# Fitting a minibinder to a Kutzneria carrier domain

The binder covers a mostly helical surface of a carrier domain-containing protein from Kutzneria, where two leucines and an alanine lie among polar and charged residues.

Target sequence: MSSISEQTYQELASVILQCGGITVSIHRLSHRGTTFADIGVDSLGMLAVVRELEHRRRVDLGATAAQDCRTPHQLMSRLCEACDGEV

The starting minibinder, 92 residues long: MSELERRFRRFRRTAIEALEKVVRAYRNGEMSIDQVYELALDFHRAMKRAARQFLAMGISREEQRFLTYMLDAFDELADEIRRARRRARRRQ

Computed backbone of the complex, before any changes:
């Protein structure tokens, strides 16, 4: 599994601010141990974040993505896979 | 359109999706009854938090009615799931 680019985390930070009004640094987001709960993104926030990413990238992350992905790394990995290997 | 209005529209769409997810999970048996109940409670808590924030920011009367409707809908759904959970536990 390759490293997630800084640009991808920049986009995620933008989406989190847009959807949840939460400011978070790219350094914090890119740390593998950081959870969405640590950042203050709750279950409704996760639905909004996932839908916005799907809209921006024109991909389907799956019905359970918001519940499956506990960390930014997990979500960004899923996003990268969806963009590369879309069926 | 104001920033508050944009945030509320996004929230409205998300809240409807959350309700639909719980209803689907409950009806289709995609999750255990315990898992569905926990999901419903989790969304309900997030809904209450969002409602408090929006009310503090001074949303319209129409927007307030939506919040009341959604909170009531989640209450009713949680009650239905709790009753179903009780029935399932009695059969064990």
């Amino acid at each position: 599994m390759s490293s997630i680019s800084e640009q991808t985390y920049q986009e995620l930070a933008s989406v989190i601010l847009q959807c949840g009004g939460i400011t978070v640094s790219i350094h914090r987001l890119s740390h593998r141990g950081t959870t969405f709960a640590d950042i203050g993104v709750d279950s409704l926030g996760m639905l909004a974040v996932v839908r916005e990413l799907e809209h921006r990238r024109r991909v389907d992350l799956g019905a359970t993505a918001a519940q499956d992905c506990r960390t930014p790394h997990q979500l960004m990995s899923r996003l990268c896979e969806a963009c590369d290997g879309e069926v | 359109m104001s920033e508050l209005e944009r945030r509320f529209r996004r929230f409205r769409r998300t809240a409807i999706e959350a309700l639909e997810k719980v209803v689907r999970a409950y009806r289709n048996g995609e999750m255990s009854i315990d898992q569905v109940y926990e999901l419903a409670l989790d969304f309900h808590r997030a809904m209450k938090r969002a409602a408090r924030q929006f009310l503090a920011m001074g949303i319209s009367r129409e927007e307030q009615r939506f919040l009341t409707y959604m909170l009531d809908a989640f209450d009713e759904l949680a009650d239905e799931i709790r009753r179903a959970r009780r029935r399932a536990r009695r059969r064990q």

The binder's first two helices meet the target's Leu44, Leu47 and Ala48 and reach its charged Asp42 and Arg51. Mutations always refer to the binder, which has an Asp42 of its own. None of these designs was made or assayed, so all structures and binding effects are predictions.

## R7A+K21L+D42G

Binder Lys21 hydrogen-bonds to the backbone of target Ala63, binder Asp42 grazes target Ser43, and binder Arg7 has no steady contact. What if all three lose their charges?

Predicted affinity is far lower, and no reliable pose emerges. Glycine may loosen helix 2, though the three effects cannot be separated.

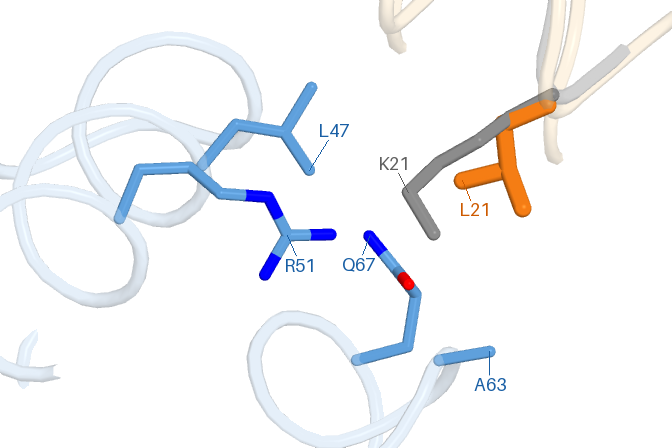
K21L overlaid on the earlier pose, with the old side chain gray, the new one orange, and target Leu47, Arg51, Ala63 and Gln67 blue. These views use one predicted model apiece and draw its polar contacts as dashes; the discussion ignores those that don't recur across predictions.

## R10I+T14P+M47L

The binder's Arg10 touches target Gln18 and Cys19, its Thr14 rests on target Leu44, Leu47 and Ala48, and its Met47 meets target Leu44. How do isoleucine, proline and leucine compare?

They give lower predicted affinity and an uncertain placement. Proline, lacking a backbone amide hydrogen, plausibly distorts helix 1 where it crosses the leucines.

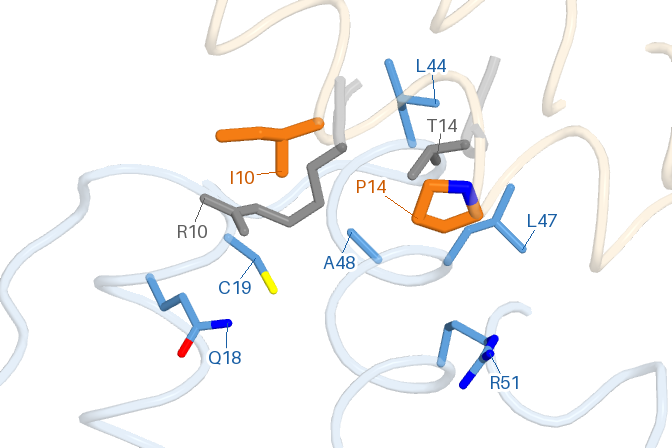
T14P and R10I near target Gln18, Cys19, Leu44 and Leu47.

## A46Y

Ala46, on binder helix 2, sits against target Asp42 and Leu44. What does a tyrosine do here?

This mutation alone leaves predicted affinity much lower, with no dependable pose. The ring is probably too bulky for so close an approach.

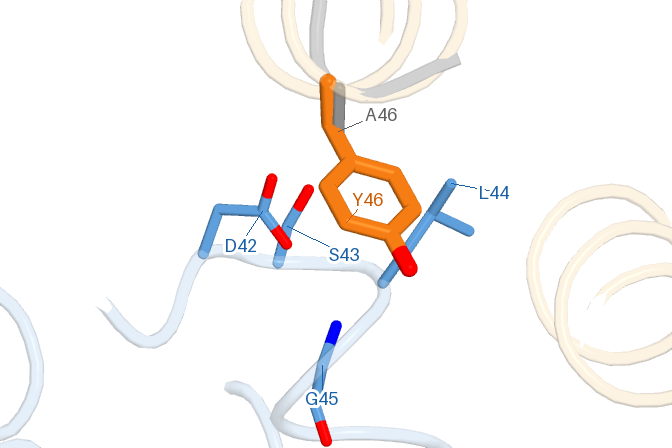
A46Y overlaid beside target Asp42, Ser43 and Leu44.

## F11I+A18R+D42N

Binder Phe11 and Ala18 lightly touch the target's leucine patch, as binder Asp42 does target Ser43. Does changing such faint contacts matter?

Predicted affinity falls steeply, and the binder's position is unresolved. One possible cause is arginine's long, charged chain crowding a nonpolar spot.

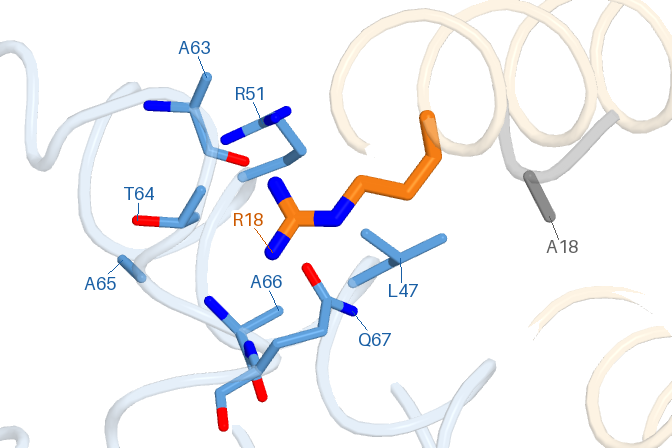
A18R overlaid near target Leu47, Arg51 and Ala63.

## D42N+F43V

On helix 2, binder Phe43 covers target Ser43, Leu44 and Leu47, while binder Asp42 skims that serine. What follows from valine at 43 and asparagine at 42?

The candidate has far lower predicted affinity and no settled pose. Valine likely cannot span the surface that the ring covers.

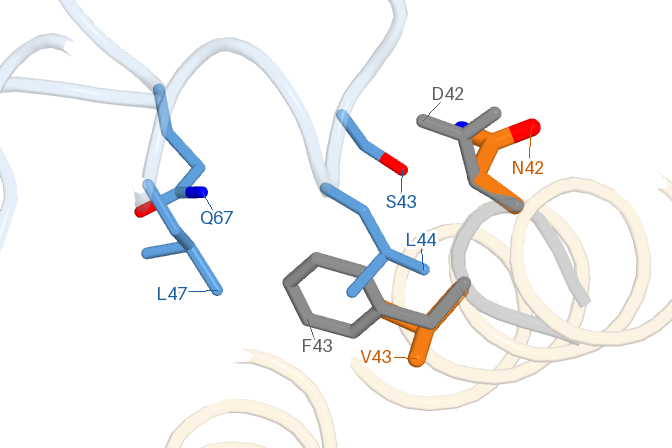
F43V and D42N overlaid near target Ser43, Leu44 and Leu47.

## R10M+F43V+R49E

Binder Arg49 forms a salt bridge with target Asp42. What if its charge is reversed while the binder also trades Arg10, by target Cys19, and Phe43, on the leucines?

Again predicted affinity is much lower, without a trustworthy structure. Glutamate may repel the target's aspartate, compounding the loss of the ring.

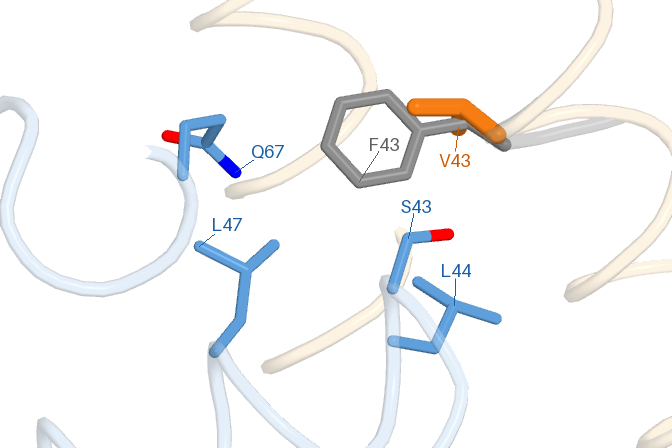
F43V overlaid against target Ser43, Leu44 and Leu47.

## F11Y+E17M+F43H

Binder Glu17 pairs with target Arg51, binder Phe11 brushes target Leu44, and binder Phe43 covers both leucines. How does the design fare with methionine at 17 and two more polar rings?

Its predicted affinity drops sharply, and the pose is uncertain. Losing the salt bridge and placing histidine against leucines could both contribute.

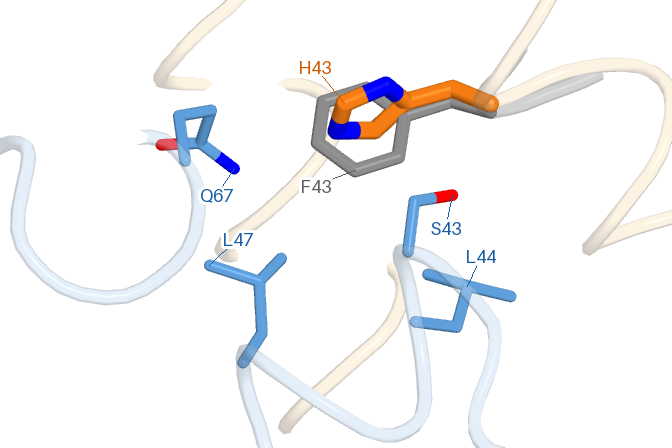
F43H overlaid by target Ser43, Leu44 and Leu47.

## K21L

What happens when only Lys21, the helix 1 residue bonded to the backbone of target Ala63, becomes leucine?

Predicted affinity is higher, so this candidate replaces the start as the running best. Leu21 only grazes target Ala63 and Gln67, and binder Arg10 loses its hydrogen bond to target Gln18, so the contacts do not explain the gain. The first candidate's loss now points to R7A, D42G or their combination.

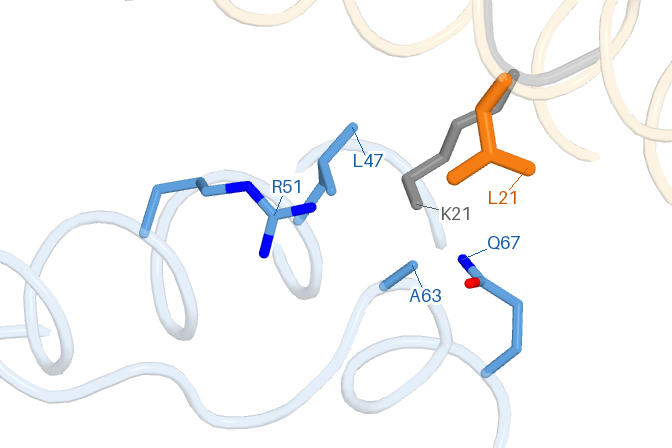
K21L among target Leu47, Arg51, Ala63 and Gln67.

## R10E+F11Y+L21Y

Binder Arg10 now leans on target Gln18 and Cys19, while binder Phe11 and Leu21 skim target Leu44 and Ala63, respectively. What do a glutamate and two tyrosines bring?

They bring far lower predicted affinity and no clear placement. The reversed charge or extra bulk at 21 may be responsible.

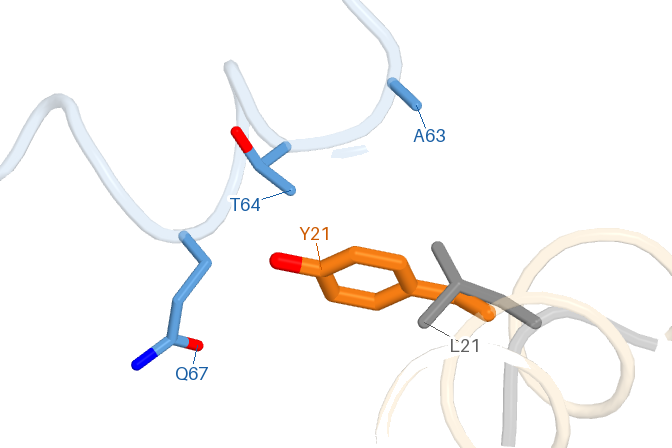
L21Y beside target Ala63, Thr64 and Gln67.

## R10A+A46L+R49K

Binder Ala46 and Arg49 both meet target Asp42, and binder Arg10 lies against target Gln18 and Cys19. What if the alanine grows and both arginines shrink?

Predicted affinity ends up much lower, with the complex poorly defined. Like tyrosine, leucine at 46 may crowd the target without offering a well-placed polar group.

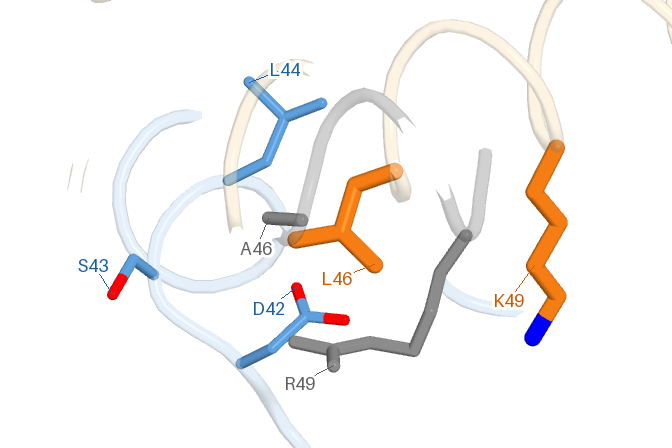
A46L and R49K near target Asp42, Ser43 and Leu44.

## F43T

How does threonine compare with binder Phe43 over target Ser43, Leu44 and Leu47, when nothing else changes?

It gives far lower predicted affinity and no credible pose. This isolates position 43 and suggests that the leucines need a broad nonpolar partner.

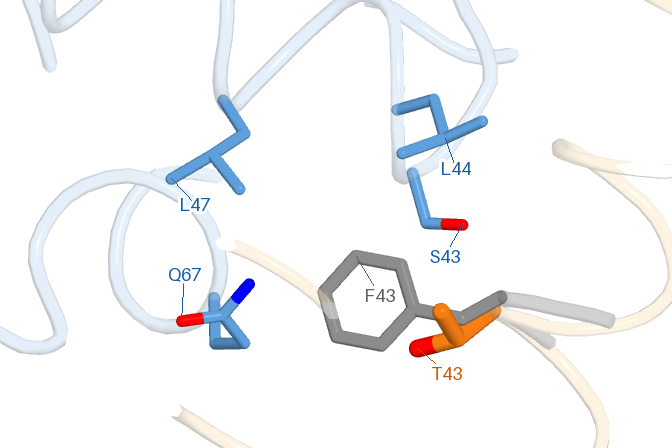
F43T overlaid near target Ser43, Leu44 and Leu47.

## E17D+L39M

Binder Glu17 touches target Leu47 and pairs with target Arg51, while binder Leu39, on helix 2, contacts target Gln67. Do two conservative swaps make a difference?

Predicted affinity rises, and both join the running best. Asp17 keeps the salt bridge but not the packing, and Met39 still meets target Gln67. Flexible methionine may fit more comfortably, though neither mutation is tested alone.

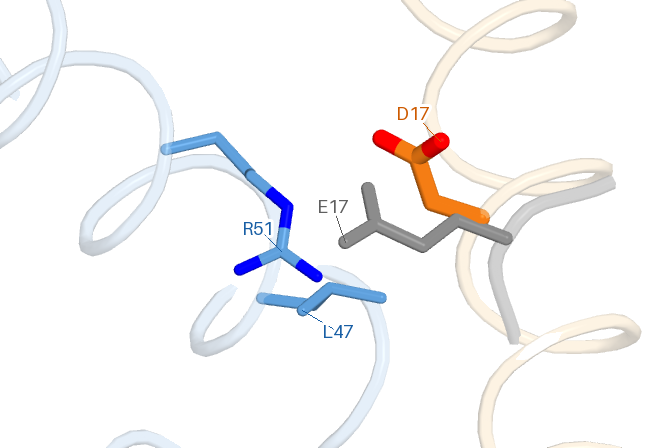
E17D beside target Leu47 and Arg51.

## Y26F+Q35R+Y69D

Binder Tyr26, Gln35 and Tyr69, on helices 1, 2 and 3, have no steady target contact. What comes of replacing them?

The result is higher predicted affinity, and all three carry forward. Arg35 gains a salt bridge to target Asp68, while the other two still make no lasting contact. The new pair is a likely reason, although effects on the fold remain possible.

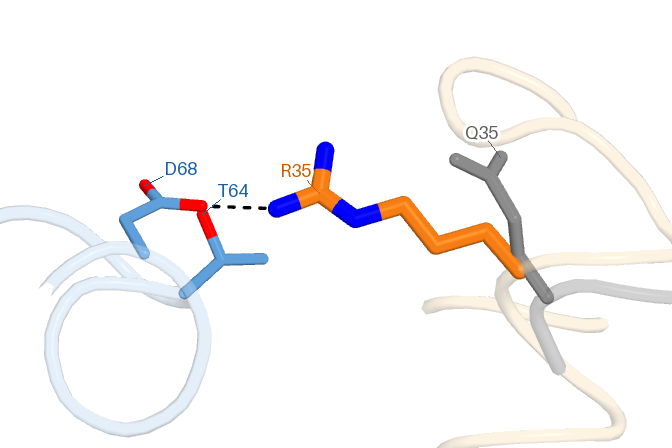
Q35R near target Thr64 and Asp68.

## R10E+D17N+F43M

The binder's Arg10 touches target Cys19, its Asp17 pairs with target Arg51, and its Phe43 covers the leucines. How do glutamate, asparagine and methionine serve in their places?

Predicted affinity is far lower. The binder shifts: Met43 still reaches both leucines, but Asn17 moves to target Cys19, and binder Thr14 leaves target Leu47 and Ala48. The lost salt bridge may have helped align helix 1.

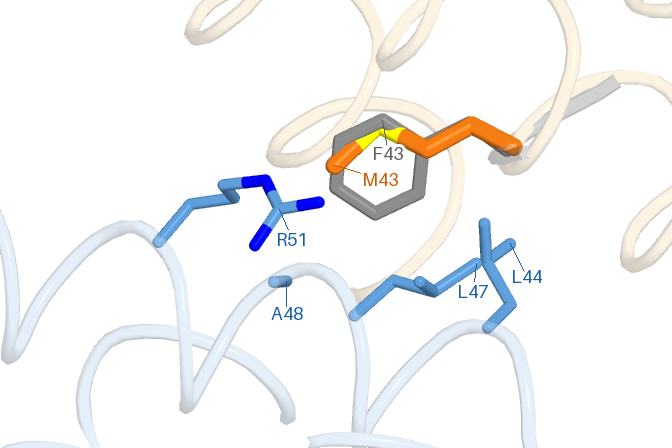
F43M near target Leu44 and Leu47, with the old binder overlaid on the new pose.

## F11M+L21Y+M39L

Binder Phe11 brushes target Leu44, binder Leu21 now rests on target Ala63, and binder Met39 meets target Gln67. What if they become methionine, tyrosine and leucine?

A large drop in predicted affinity follows, with no reliable pose. Both candidates carrying Tyr21 fare poorly, hinting at limited room there.

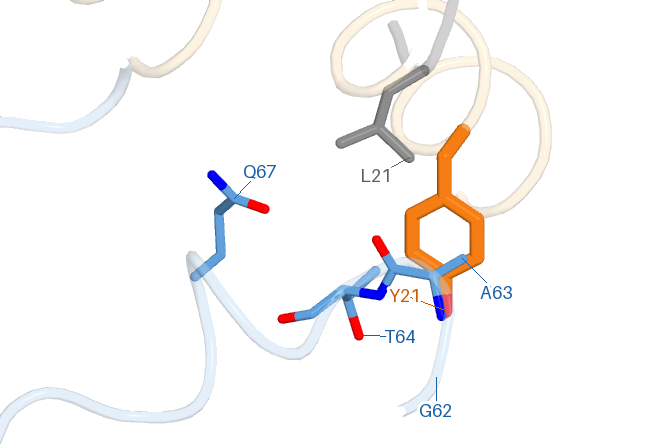
L21Y overlaid by target Ala63, Thr64 and Gln67.

## R10E+F43M+R49K

What if lysine replaces binder Arg49, the partner of target Asp42, while binder Arg10, on target Cys19, and binder Phe43, on the leucines, also change?

Predicted affinity is much lower. Glu10 has no steady contact, Met43 misses target Leu47, and Lys49 hardly reaches target Asp42. The backbone hydrogen bond that by now links binder Asp42 to target Ser43 also disappears. Keeping a residue's charge or nonpolar character apparently need not preserve its reach.

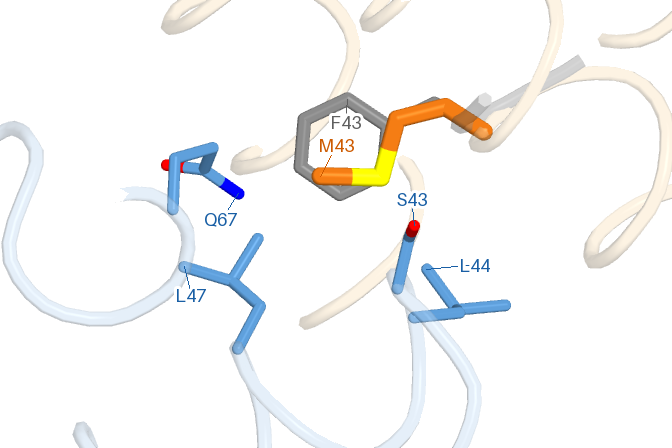
F43M against target Ser43, Leu44 and Leu47.

## A15E+D42E+M47E

Binder Met47 presses on target Leu44, binder Ala15 grazes it, and binder Asp42 shares a backbone hydrogen bond with target Ser43. How are three glutamates received?

They leave predicted affinity far lower and the pose undetermined. Burying charges beside a leucine probably strips them of water without compensation.

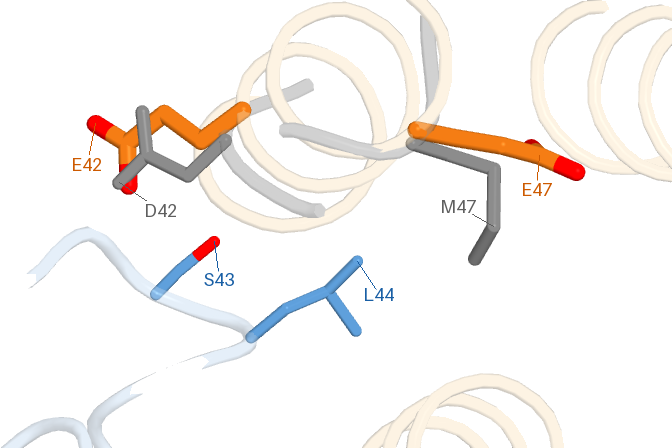
D42E and M47E overlaid near target Ser43 and Leu44.

## L21T+F43Y+A46E

Binder Leu21 meets target Ala63, binder Phe43 covers the leucines, and binder Ala46 abuts target Asp42 and Leu44. What does making each more polar do?

Predicted affinity falls a long way. Thr21 hydrogen-bonds to target Arg51, and Glu46 to target Ser43 and Leu44, though close to the like-charged target Asp42. Meanwhile, binder Tyr43 and Thr14 both miss target Leu47, so lost packing may outweigh the new bonds.

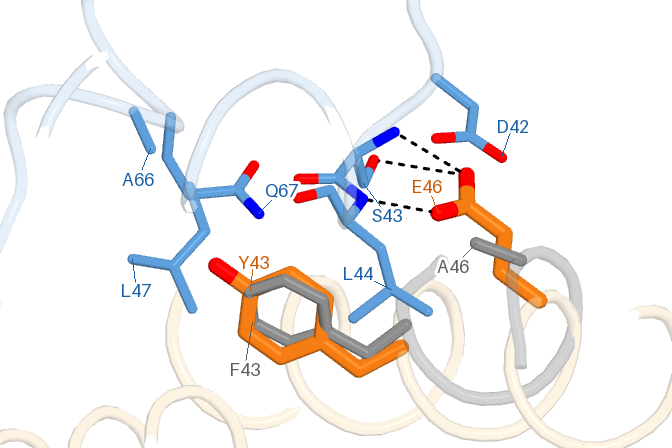
A46E and F43Y near target Asp42, Ser43, Leu44 and Leu47.

## R35K+M39Q+A46D

Binder Arg35 pairs with target Asp68, binder Met39 touches target Gln67, and binder Ala46 abuts target Asp42 and Leu44. How do lysine, glutamine and aspartate compare?

Predicted affinity is higher, and all three enter the running best. Lys35 keeps the salt bridge and adds a backbone hydrogen bond with target Gln67, which Gln39 still touches. Asp46 retains the packing and hydrogen-bonds to the backbone and side chain of target Ser43. Binder Met31 takes over from binder Leu21 on target Ala63. Short aspartate may gain enough from its bonds to offset the nearby target Asp42, but the credit cannot be divided.

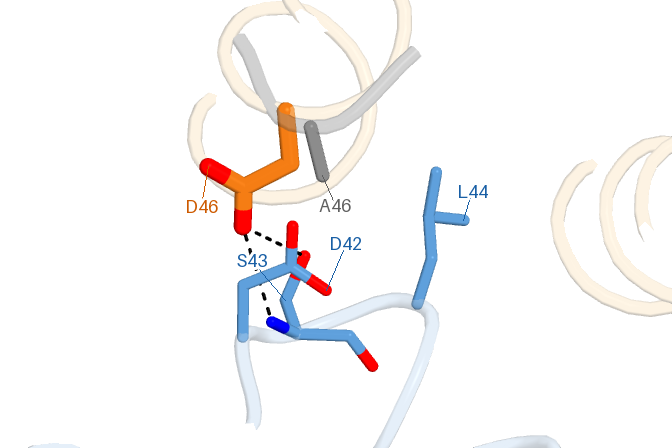
A46D beside target Asp42, Ser43 and Leu44.

## What this target wants from a binder

The overall best carries E17D+K21L+Y26F+Q35K+L39Q+A46D+Y69D, with far higher predicted affinity than the start and a confidently modelled interface.

Final sequence: MSELERRFRRFRRTAIDALELVVRAFRNGEMSIDKVYEQALDFHRDMKRAARQFLAMGISREEQRFLTDMLDAFDELADEIRRARRRARRRQ

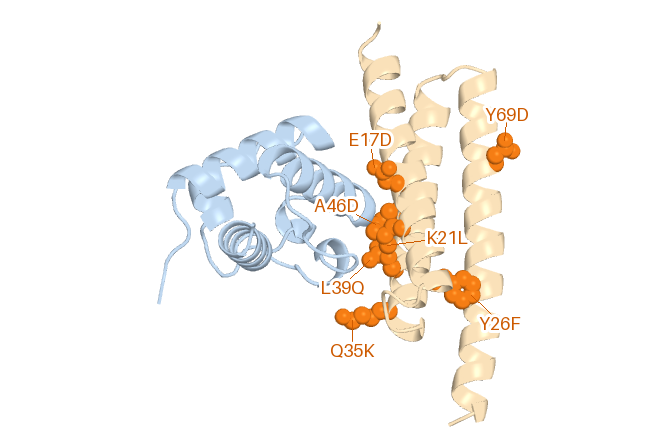
The final complex, with the target pale blue, the binder pale orange, and side chains that differ from the start as orange spheres.

The predictions favor a snug center, with binder Thr14 and Phe43 on target Leu44 and Leu47, and binder Met47 on target Leu44. Phenylalanine at 43 has the best support, since every candidate replacing it has far lower predicted affinity.

Around that center, they favor polar partners of suitable length: arginine at 49 for target Asp42, a positive residue at 35 for target Asp68, and a compact residue at 46, where aspartate can bond to target Ser43. Position 39 accepts several side chains against target Gln67, and the binder's loop residue Met31 covers target Ala63 and Thr64. Leucine at 21 and an acid at 17 accompany every gain, though neither is a main contact in the final complex.

The predictions disfavor bulk at 46. On weaker evidence from combined mutations, they also discourage tyrosine at 21, removing binder Arg10, charges at 15, 18 or 47 beside the target's leucines, and proline or glycine within the contacting helices.